# A nanobody against a secretion system C-terminal sorting domain

## The starting design and how it sat

The starting design was a nanobody (VHH) that lay across several strands and an adjoining loop of a bacterial secretion system C-terminal sorting domain-containing protein.

Target sequence: MIVNVAGDHELPAQFTLGQNYPNPFNPSTAIEYSVPQRTSVEIKVFDVLGREVATLLNEEKSAGVFTVRWDASGMASGVYFYQLQAGSFVDVKKLILLK

Starting nanobody: QVQLVESGGGLVQAGGSLRLSCAASGITSSNRLMGWYRQAPGKERELVAGILVKSGDTYYADSVKGRFTISRDNAKNTVYLQMNSLKPEDTAVYYCAALVFGSPVNPYWGQGTQVTVSS

Computed backbone of the complex, before any changes:
Amino acid sequence: MIVNVAGDHELPAQFTLGQNYPNPFNPSTAIEYSVPQRTSVEIKVFDVLGREVATLLNEEKSAGVFTVRWDASGMASGVYFYQLQAGSFVDVKKLILLK
Amino acid sequence: QVQLVESGGGLVQAGGSLRLSCAASGITSSNRLMGWYRQAPGKERELVAGILVKSGDTYYADSVKGRFTISRDNAKNTVYLQMNSLKPEDTAVYYCAALVFGSPVNPYWGQGTQVTVSS
């Protein structure tokens, strides 16, 4: 279980979705995101046809800054999109799997 | 009602250029991928180029990198595909599409425009 420790840092003022690192990646990458208040947060990965290929996070989070990882060992090399949805906030970024 | 209207297809000689346009209506979310897919006879549709409308970040299939450029005009809710150095292998029906992230219905498709590249 990833424990929220954001209470040790300044609380974020807004939702953010960070660029994954490393990118390109093989086969694992990390995604940092921030949550300004307790909210149900969902992070999903989609392929280039819009098909959902993974759910990385679907849980309630307290305010803070967090990291989630994606292990894409079973996926083909290529471009994917990851989306954070939290209430009315939605953001999407591109990631590149290069095996 | 989402509508995607393509234009700019046609017949061109190898080495030539075409510019495709796709005007979108009925989509208000800026959190979407707009793109061009193509389908040659007997083949599945493939994503050729895409742009994340909000950030401007782009994607290109390896087969078109360096030759095709996707761009957007957010004021007109339109994306463009500039296709340079065209090859006979680029012959296909080109479809504009929209992926509205967070929507259970994706992609939204245009009706397609034919691109034919002759040698």

Numbering runs sequentially along each chain, without an antibody scheme, and residues belong to the binder unless marked as the target's. Structures and effects were computed rather than measured, each effect coming from a comparison of predicted interfaces.

Leu33 (CDR1), Leu52 (CDR2) and Phe101 (CDR3) converged on target Phe81. Framework residues Tyr37 and Leu47, together with Leu99 in CDR3, covered the target loop of Val48, Leu49 and Gly50. In CDR2, Asp57 formed a salt bridge with target Lys94, and Tyr59 rested against target Val79.

## The CDRs over the target's strands

Trial 1 changed Leu52 to Ala and ranked far lower than the parent sequence, meaning the best design so far. Leu52 had lain against target Phe81 and Lys93, and the variant could not be placed reliably. A methyl group was probably too short to reach the ring and the hydrocarbon stem of the lysine.

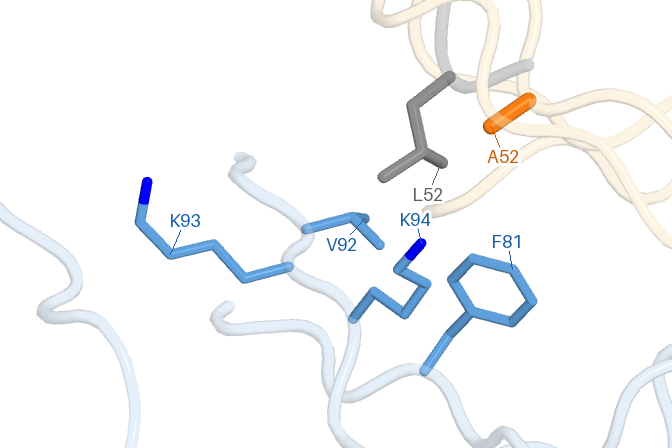
Leu52 to Ala, with the old side chain in gray, the new one in orange, and target Phe81, Val92, Lys93 and Lys94 in blue. In every panel, a dashed line is a polar contact in that particular model; the text follows the consensus of the predictions, so the two can differ.

Trial 2 paired Asn31 to Asp in CDR1 with Asp57 to Tyr in CDR2, and was predicted to destabilize the complex greatly. Asn31 had touched target Val90 and Val92, while Asp57 had paired with target Lys94. No dependable binding mode emerged. Either a new charge beside the valines or the removal of the salt bridge could have been responsible.

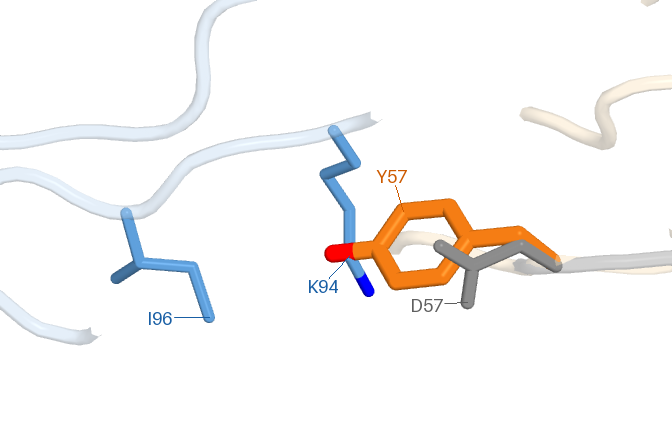
Asp57 to Tyr, overlaid on the parent's pose near target Lys94 and Ile96.

In trial 3, Lys54 to Trp in CDR2 made the nanobody far less likely to bind, by the model. Lys54 had only grazed target Val90 and Asp91, yet the variant's placement became uncertain. Such light contacts explain little, although the indole may have been too bulky, or the positive charge useful near the aspartate.

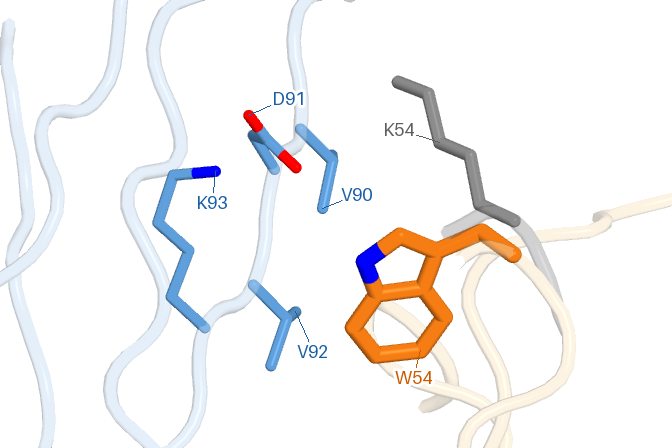
Lys54 to Trp beside target Val90, Asp91, Val92 and Lys93.

Phe101 to Arg and Pro107 to Ala, both in CDR3, ranked far lower in trial 4. Phe101 had nestled among target Phe46, Phe81 and Val92, whereas Pro107 had just brushed target Leu49. The model found no convincing arrangement for the variant. A charged arginine plausibly suited that hydrophobic patch poorly, but it was not tested alone.

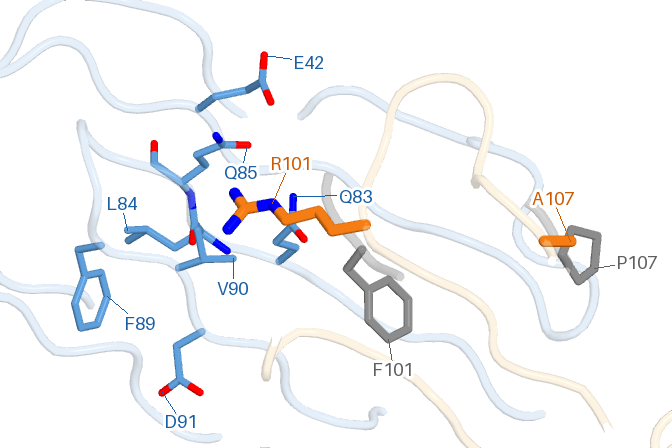
Phe101 to Arg and Pro107 to Ala, overlaid on the parent's pose with target Glu42, Gln83, Gln85 and Val90.

Trial 5 combined Asn31 to Asp with Phe101 to Tyr and was predicted to be strongly destabilizing. Both original residues had touched target Val92, and the new contacts could not be established. Tyrosine kept the aromatic ring, so its added hydroxyl, the charge at position 31, or both may have been costly against nonpolar surface.

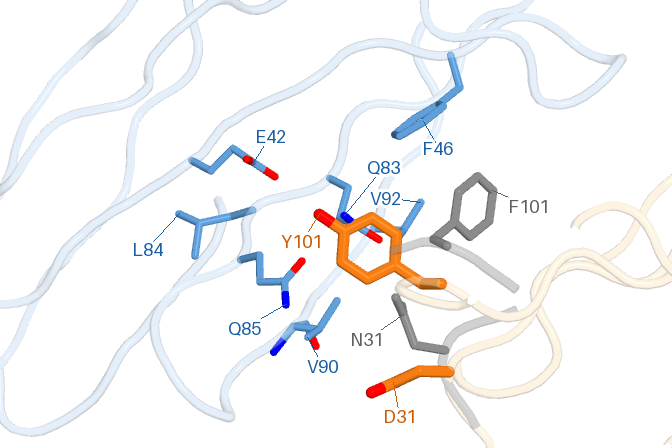
Phe101 to Tyr and Asn31 to Asp, superimposed on the parent's pose near target Phe46, Gln83, Val90 and Val92.

With Lys54 to Val and Phe101 to His, trial 6 ranked far below the parent sequence. It gave no trustworthy pose. Histidine offered target Phe46 and Phe81 a smaller, more polar ring, and valine removed the charge near target Asp91; either might have mattered.

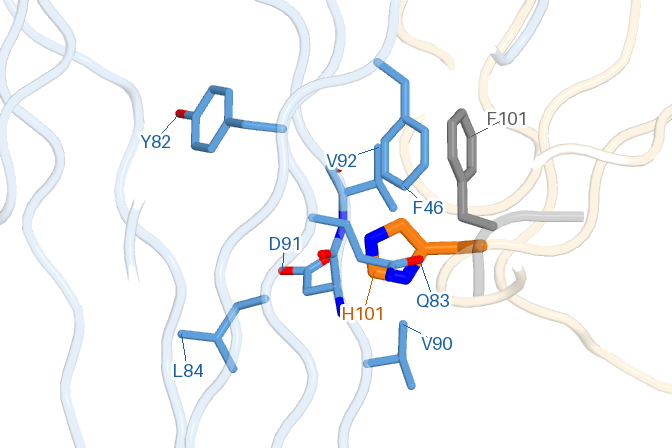
Phe101 to His, overlaid on the parent's pose beside target Phe46, Gln83 and Val92.

Leu52 to Glu, in trial 7, was less likely to bind, by the model. Its position on the target was unresolved. Glutamate could in principle pair with target Lys93, but this result and the earlier alanine suggested that leucine's hydrophobic contact with target Phe81 was worth more.

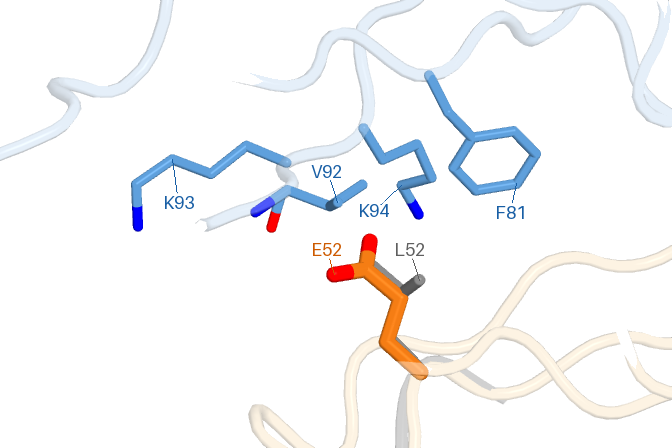
Leu52 to Glu, set on the parent's pose with target Phe81, Val92, Lys93 and Lys94.

Trial 8 introduced Asn31 to Trp and Phe101 to Gln, which together ranked far lower. The model could not settle on a complex. Added bulk beside target Val90 and the loss of a ring against the target's phenylalanines were both possible causes.

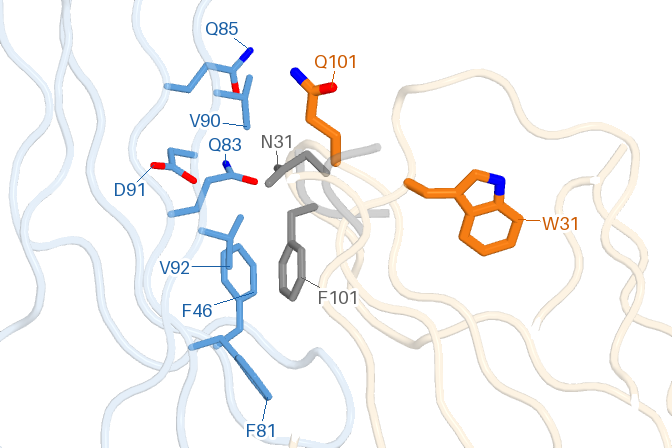
Phe101 to Gln and Asn31 to Trp near target Phe46, Phe81, Val90 and Val92.

In trial 9, Leu33 to Met in CDR1 was predicted to stabilize the complex greatly. Methionine lay against target Phe81, as leucine had. Elsewhere, Lys54 gained a hydrogen bond to the backbone of target Val90, and Tyr59 came against target Lys94. The flexible, unbranched side chain may have fitted the ring in a way that let CDR2 settle closer. This variant became the parent sequence.

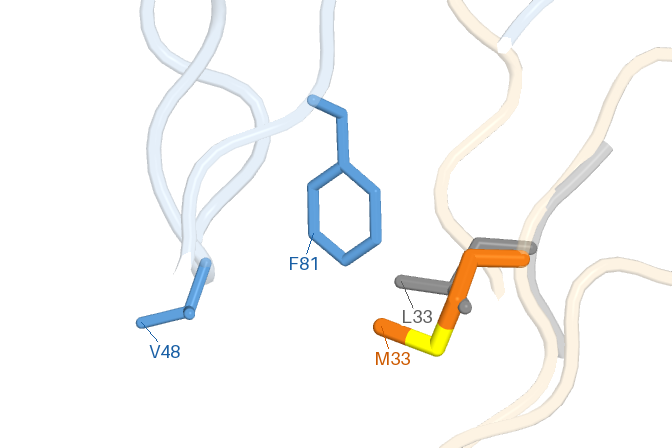
Leu33 to Met beside target Val48 and Phe81.

## CDR3, the target loop and the nearby glutamines

Trial 10, Gly102 to Asn in CDR3, ranked about level with the parent sequence and was not kept. Glycine had skimmed target Phe46 and Gln83; asparagine skimmed target Gln83 and Gln85, while Leu99 gained contact with target Phe81. There seemed to be room for the amide, but no firm partner.

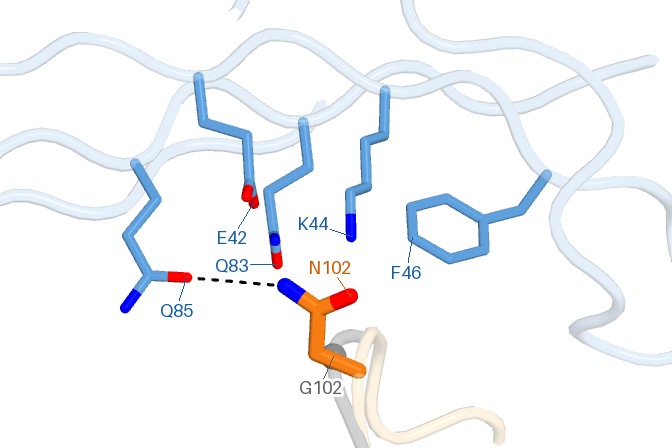
Gly102 to Asn near target Phe46, Gln83 and Gln85.

Asn106 to Trp, also in CDR3, was predicted to destabilize the complex severely in trial 11. Asparagine had lightly touched target Leu49 and Gly50. Tryptophan only grazed that leucine, and Leu99 lost its contact with target Val48. The large ring may have disturbed the seating of CDR3 without adding useful packing.

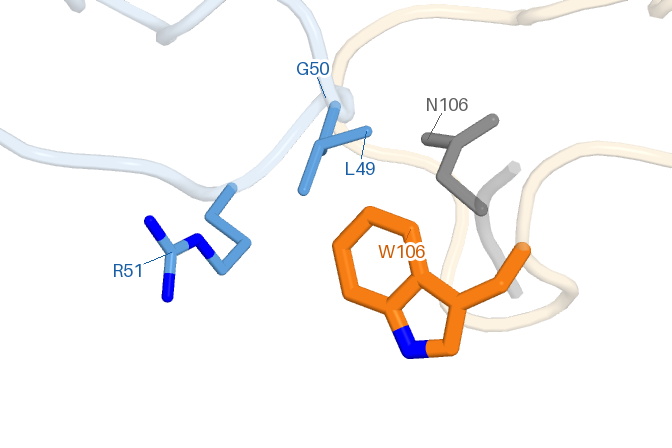
Asn106 to Trp beside target Leu49, Gly50 and Arg51.

Trial 12 changed Leu99 to Val and left the predicted stability essentially unchanged. Leucine had spanned target Val48, Leu49 and Gly50, of which valine reached only Leu49. Tyr37 gained contact with that same residue, perhaps compensating, while Tyr59 left target Lys94. Leu99 was retained.

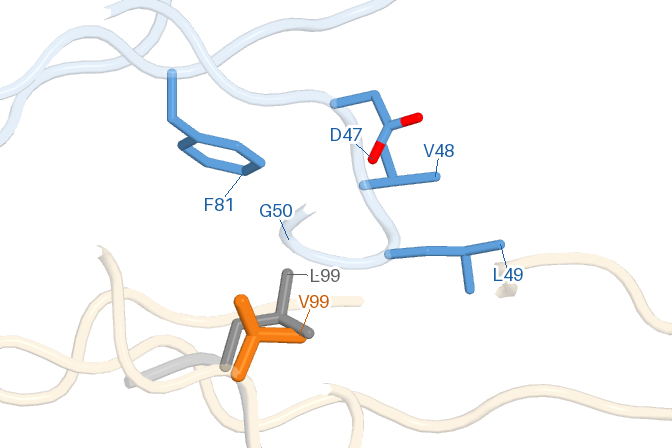
Leu99 to Val with target Val48, Leu49, Gly50 and Phe81.

Asn106 to Asp and Pro107 to Ala together ranked higher in trial 13. Asp106 settled against target Gly50 and Arg51, where asparagine had made only glancing contact with the loop. Ala107 scarcely reached target Leu49, against which proline had rested in the parent sequence. A negative charge near the arginine may have helped, as may a freer backbone, but neither substitution was isolated. Both were carried forward.

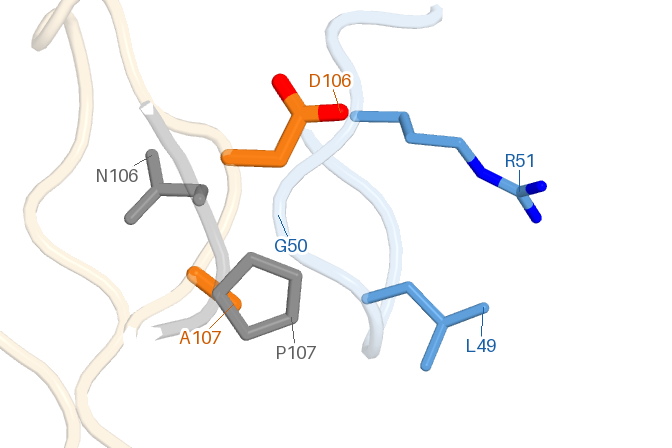
Asn106 to Asp and Pro107 to Ala beside target Leu49, Gly50 and Arg51.

## The surface around target Phe81 and Val90

Trial 14 joined Asn31 to Gln with Leu99 to Phe, and the pair was less likely to bind, by the model. Gln31 kept the contact with target Val90 and added hydrogen bonds to its backbone and to target Asp91. Phe99 held target Leu49 and Gly50 but lost Val48. Tyr37, Tyr59 and Gly102 gained contacts, whereas Met33 left target Phe81, Leu52 left target Val92, and Asp106 left target Gly50. The lost packing may have outweighed the new hydrogen bonds.

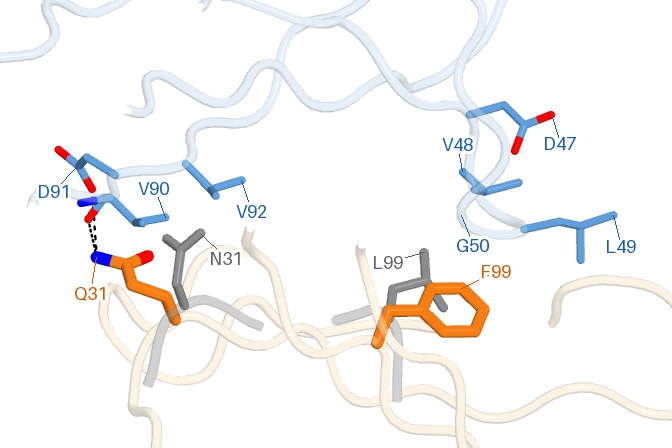
Leu99 to Phe and Asn31 to Gln with target Val48, Leu49, Gly50, Val90 and Asp91.

In trial 15, Asn31 to Asp with Phe101 to Arg ranked far lower. No reliable placement was found. Both substitutions put charges where neutral residues had met hydrophobic surface, at target Val90 and around target Phe81, and burying an unpaired charge is usually costly.

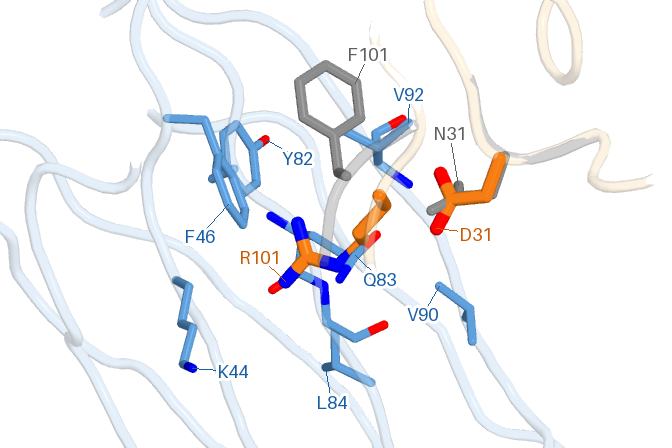
Phe101 to Arg and Asn31 to Asp, overlaid on the parent's pose near target Lys44, Phe46, Val90 and Val92.

Asn31 to Phe and Leu52 to Trp were predicted to destabilize the complex greatly in trial 16. Asn31 had touched target Val90, and Leu52 had fitted against target Phe81, Val92 and Lys93. The variant's pose was uncertain, so crowding by either larger ring remained only a plausible explanation.

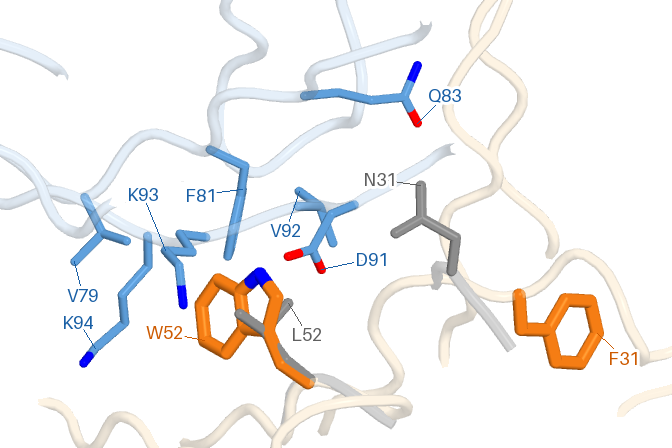
Leu52 to Trp and Asn31 to Phe, superimposed on the parent's pose with target Phe81, Val92 and Lys93.

Trial 17 changed Phe101 to Ile, leaving the design far less likely to bind, by the model. The ring had contacted target Phe46, Phe81 and Val92, and without it the nanobody could not be positioned with confidence. This lone substitution suggested that hydrophobicity was insufficient, and that phenylalanine's reach or flat aromatic face mattered.

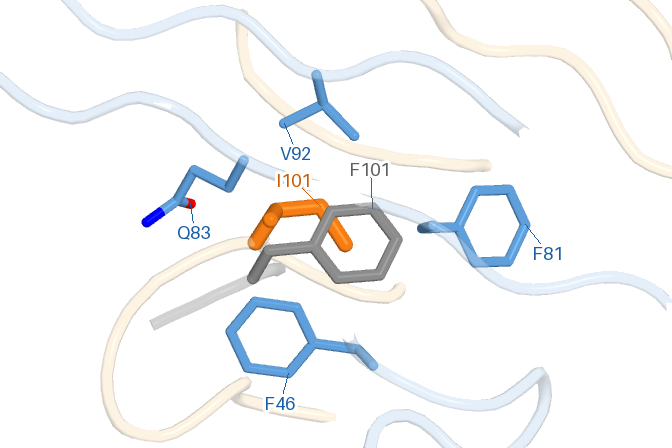
Phe101 to Ile among target Phe46, Phe81, Gln83 and Val92.

Met33 to Phe, in trial 18, was predicted to stabilize the complex. Position 33 stayed against target Phe81, which Leu99 now also reached. The Gly102 backbone gained a hydrogen bond to target Gln83, and Ser103 gained another to target Gln85. Meanwhile, Leu52 lost target Val92, and Asp106 lost target Gly50 and Arg51. Ring-to-ring packing may have shifted CDR3 toward the strands. The substitution was kept.

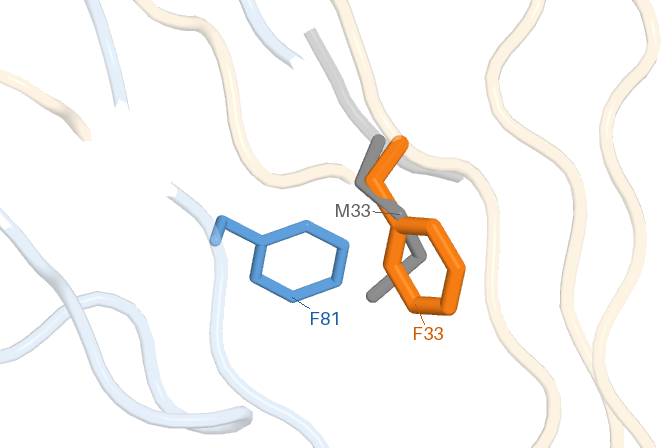
Met33 to Phe beside target Phe81.

## The whole interface

The best design came from trial 18 and ranked far higher than the start. It carried Leu33 to Phe, Asn106 to Asp and Pro107 to Ala.

Final nanobody: QVQLVESGGGLVQAGGSLRLSCAASGITSSNRFMGWYRQAPGKERELVAGILVKSGDTYYADSVKGRFTISRDNAKNTVYLQMNSLKPEDTAVYYCAALVFGSPVDAYWGQGTQVTVSS

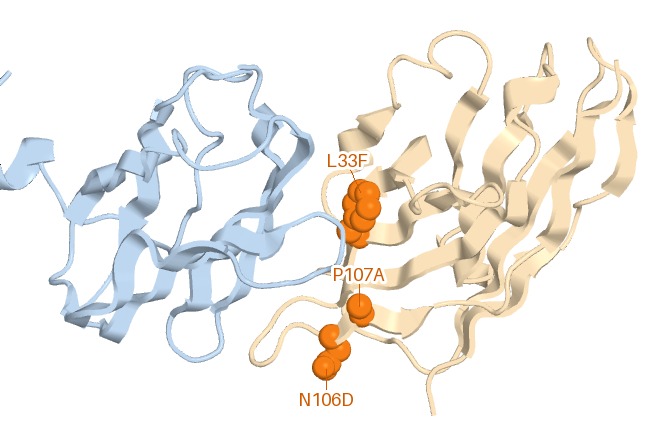
The final complex, with the target in pale blue, the binder in pale orange, and side chains that differ from the start as orange spheres.

The predictions favored a hydrophobic cluster around target Phe81, built from Phe33, Leu52, Leu99 and Phe101. At position 33, methionine improved on leucine, and phenylalanine later improved on methionine. Position 52 preferred leucine to a small or acidic residue, and every variant lacking Phe101 ranked far lower.

In the confidently modelled final complex, Tyr37, Leu47, Leu99 and framework Trp109 gave the target loop nonpolar cover, and valine had earlier been tolerated at position 99. Polar contacts bordered the cluster: salt bridges from Lys54 to target Asp91 and from Asp57 to target Lys94, and hydrogen bonds from Asn31, Gly102 and Ser103. Asp106 and Ala107 were favored as a pair, although the aspartate's contacts did not persist.

The predictions argued against replacing Phe101, shrinking or charging Leu52, and placing tryptophan at position 54 or 106. Keeping Asn31 was the cautious choice, since its replacements all ranked lower but always came with another substitution.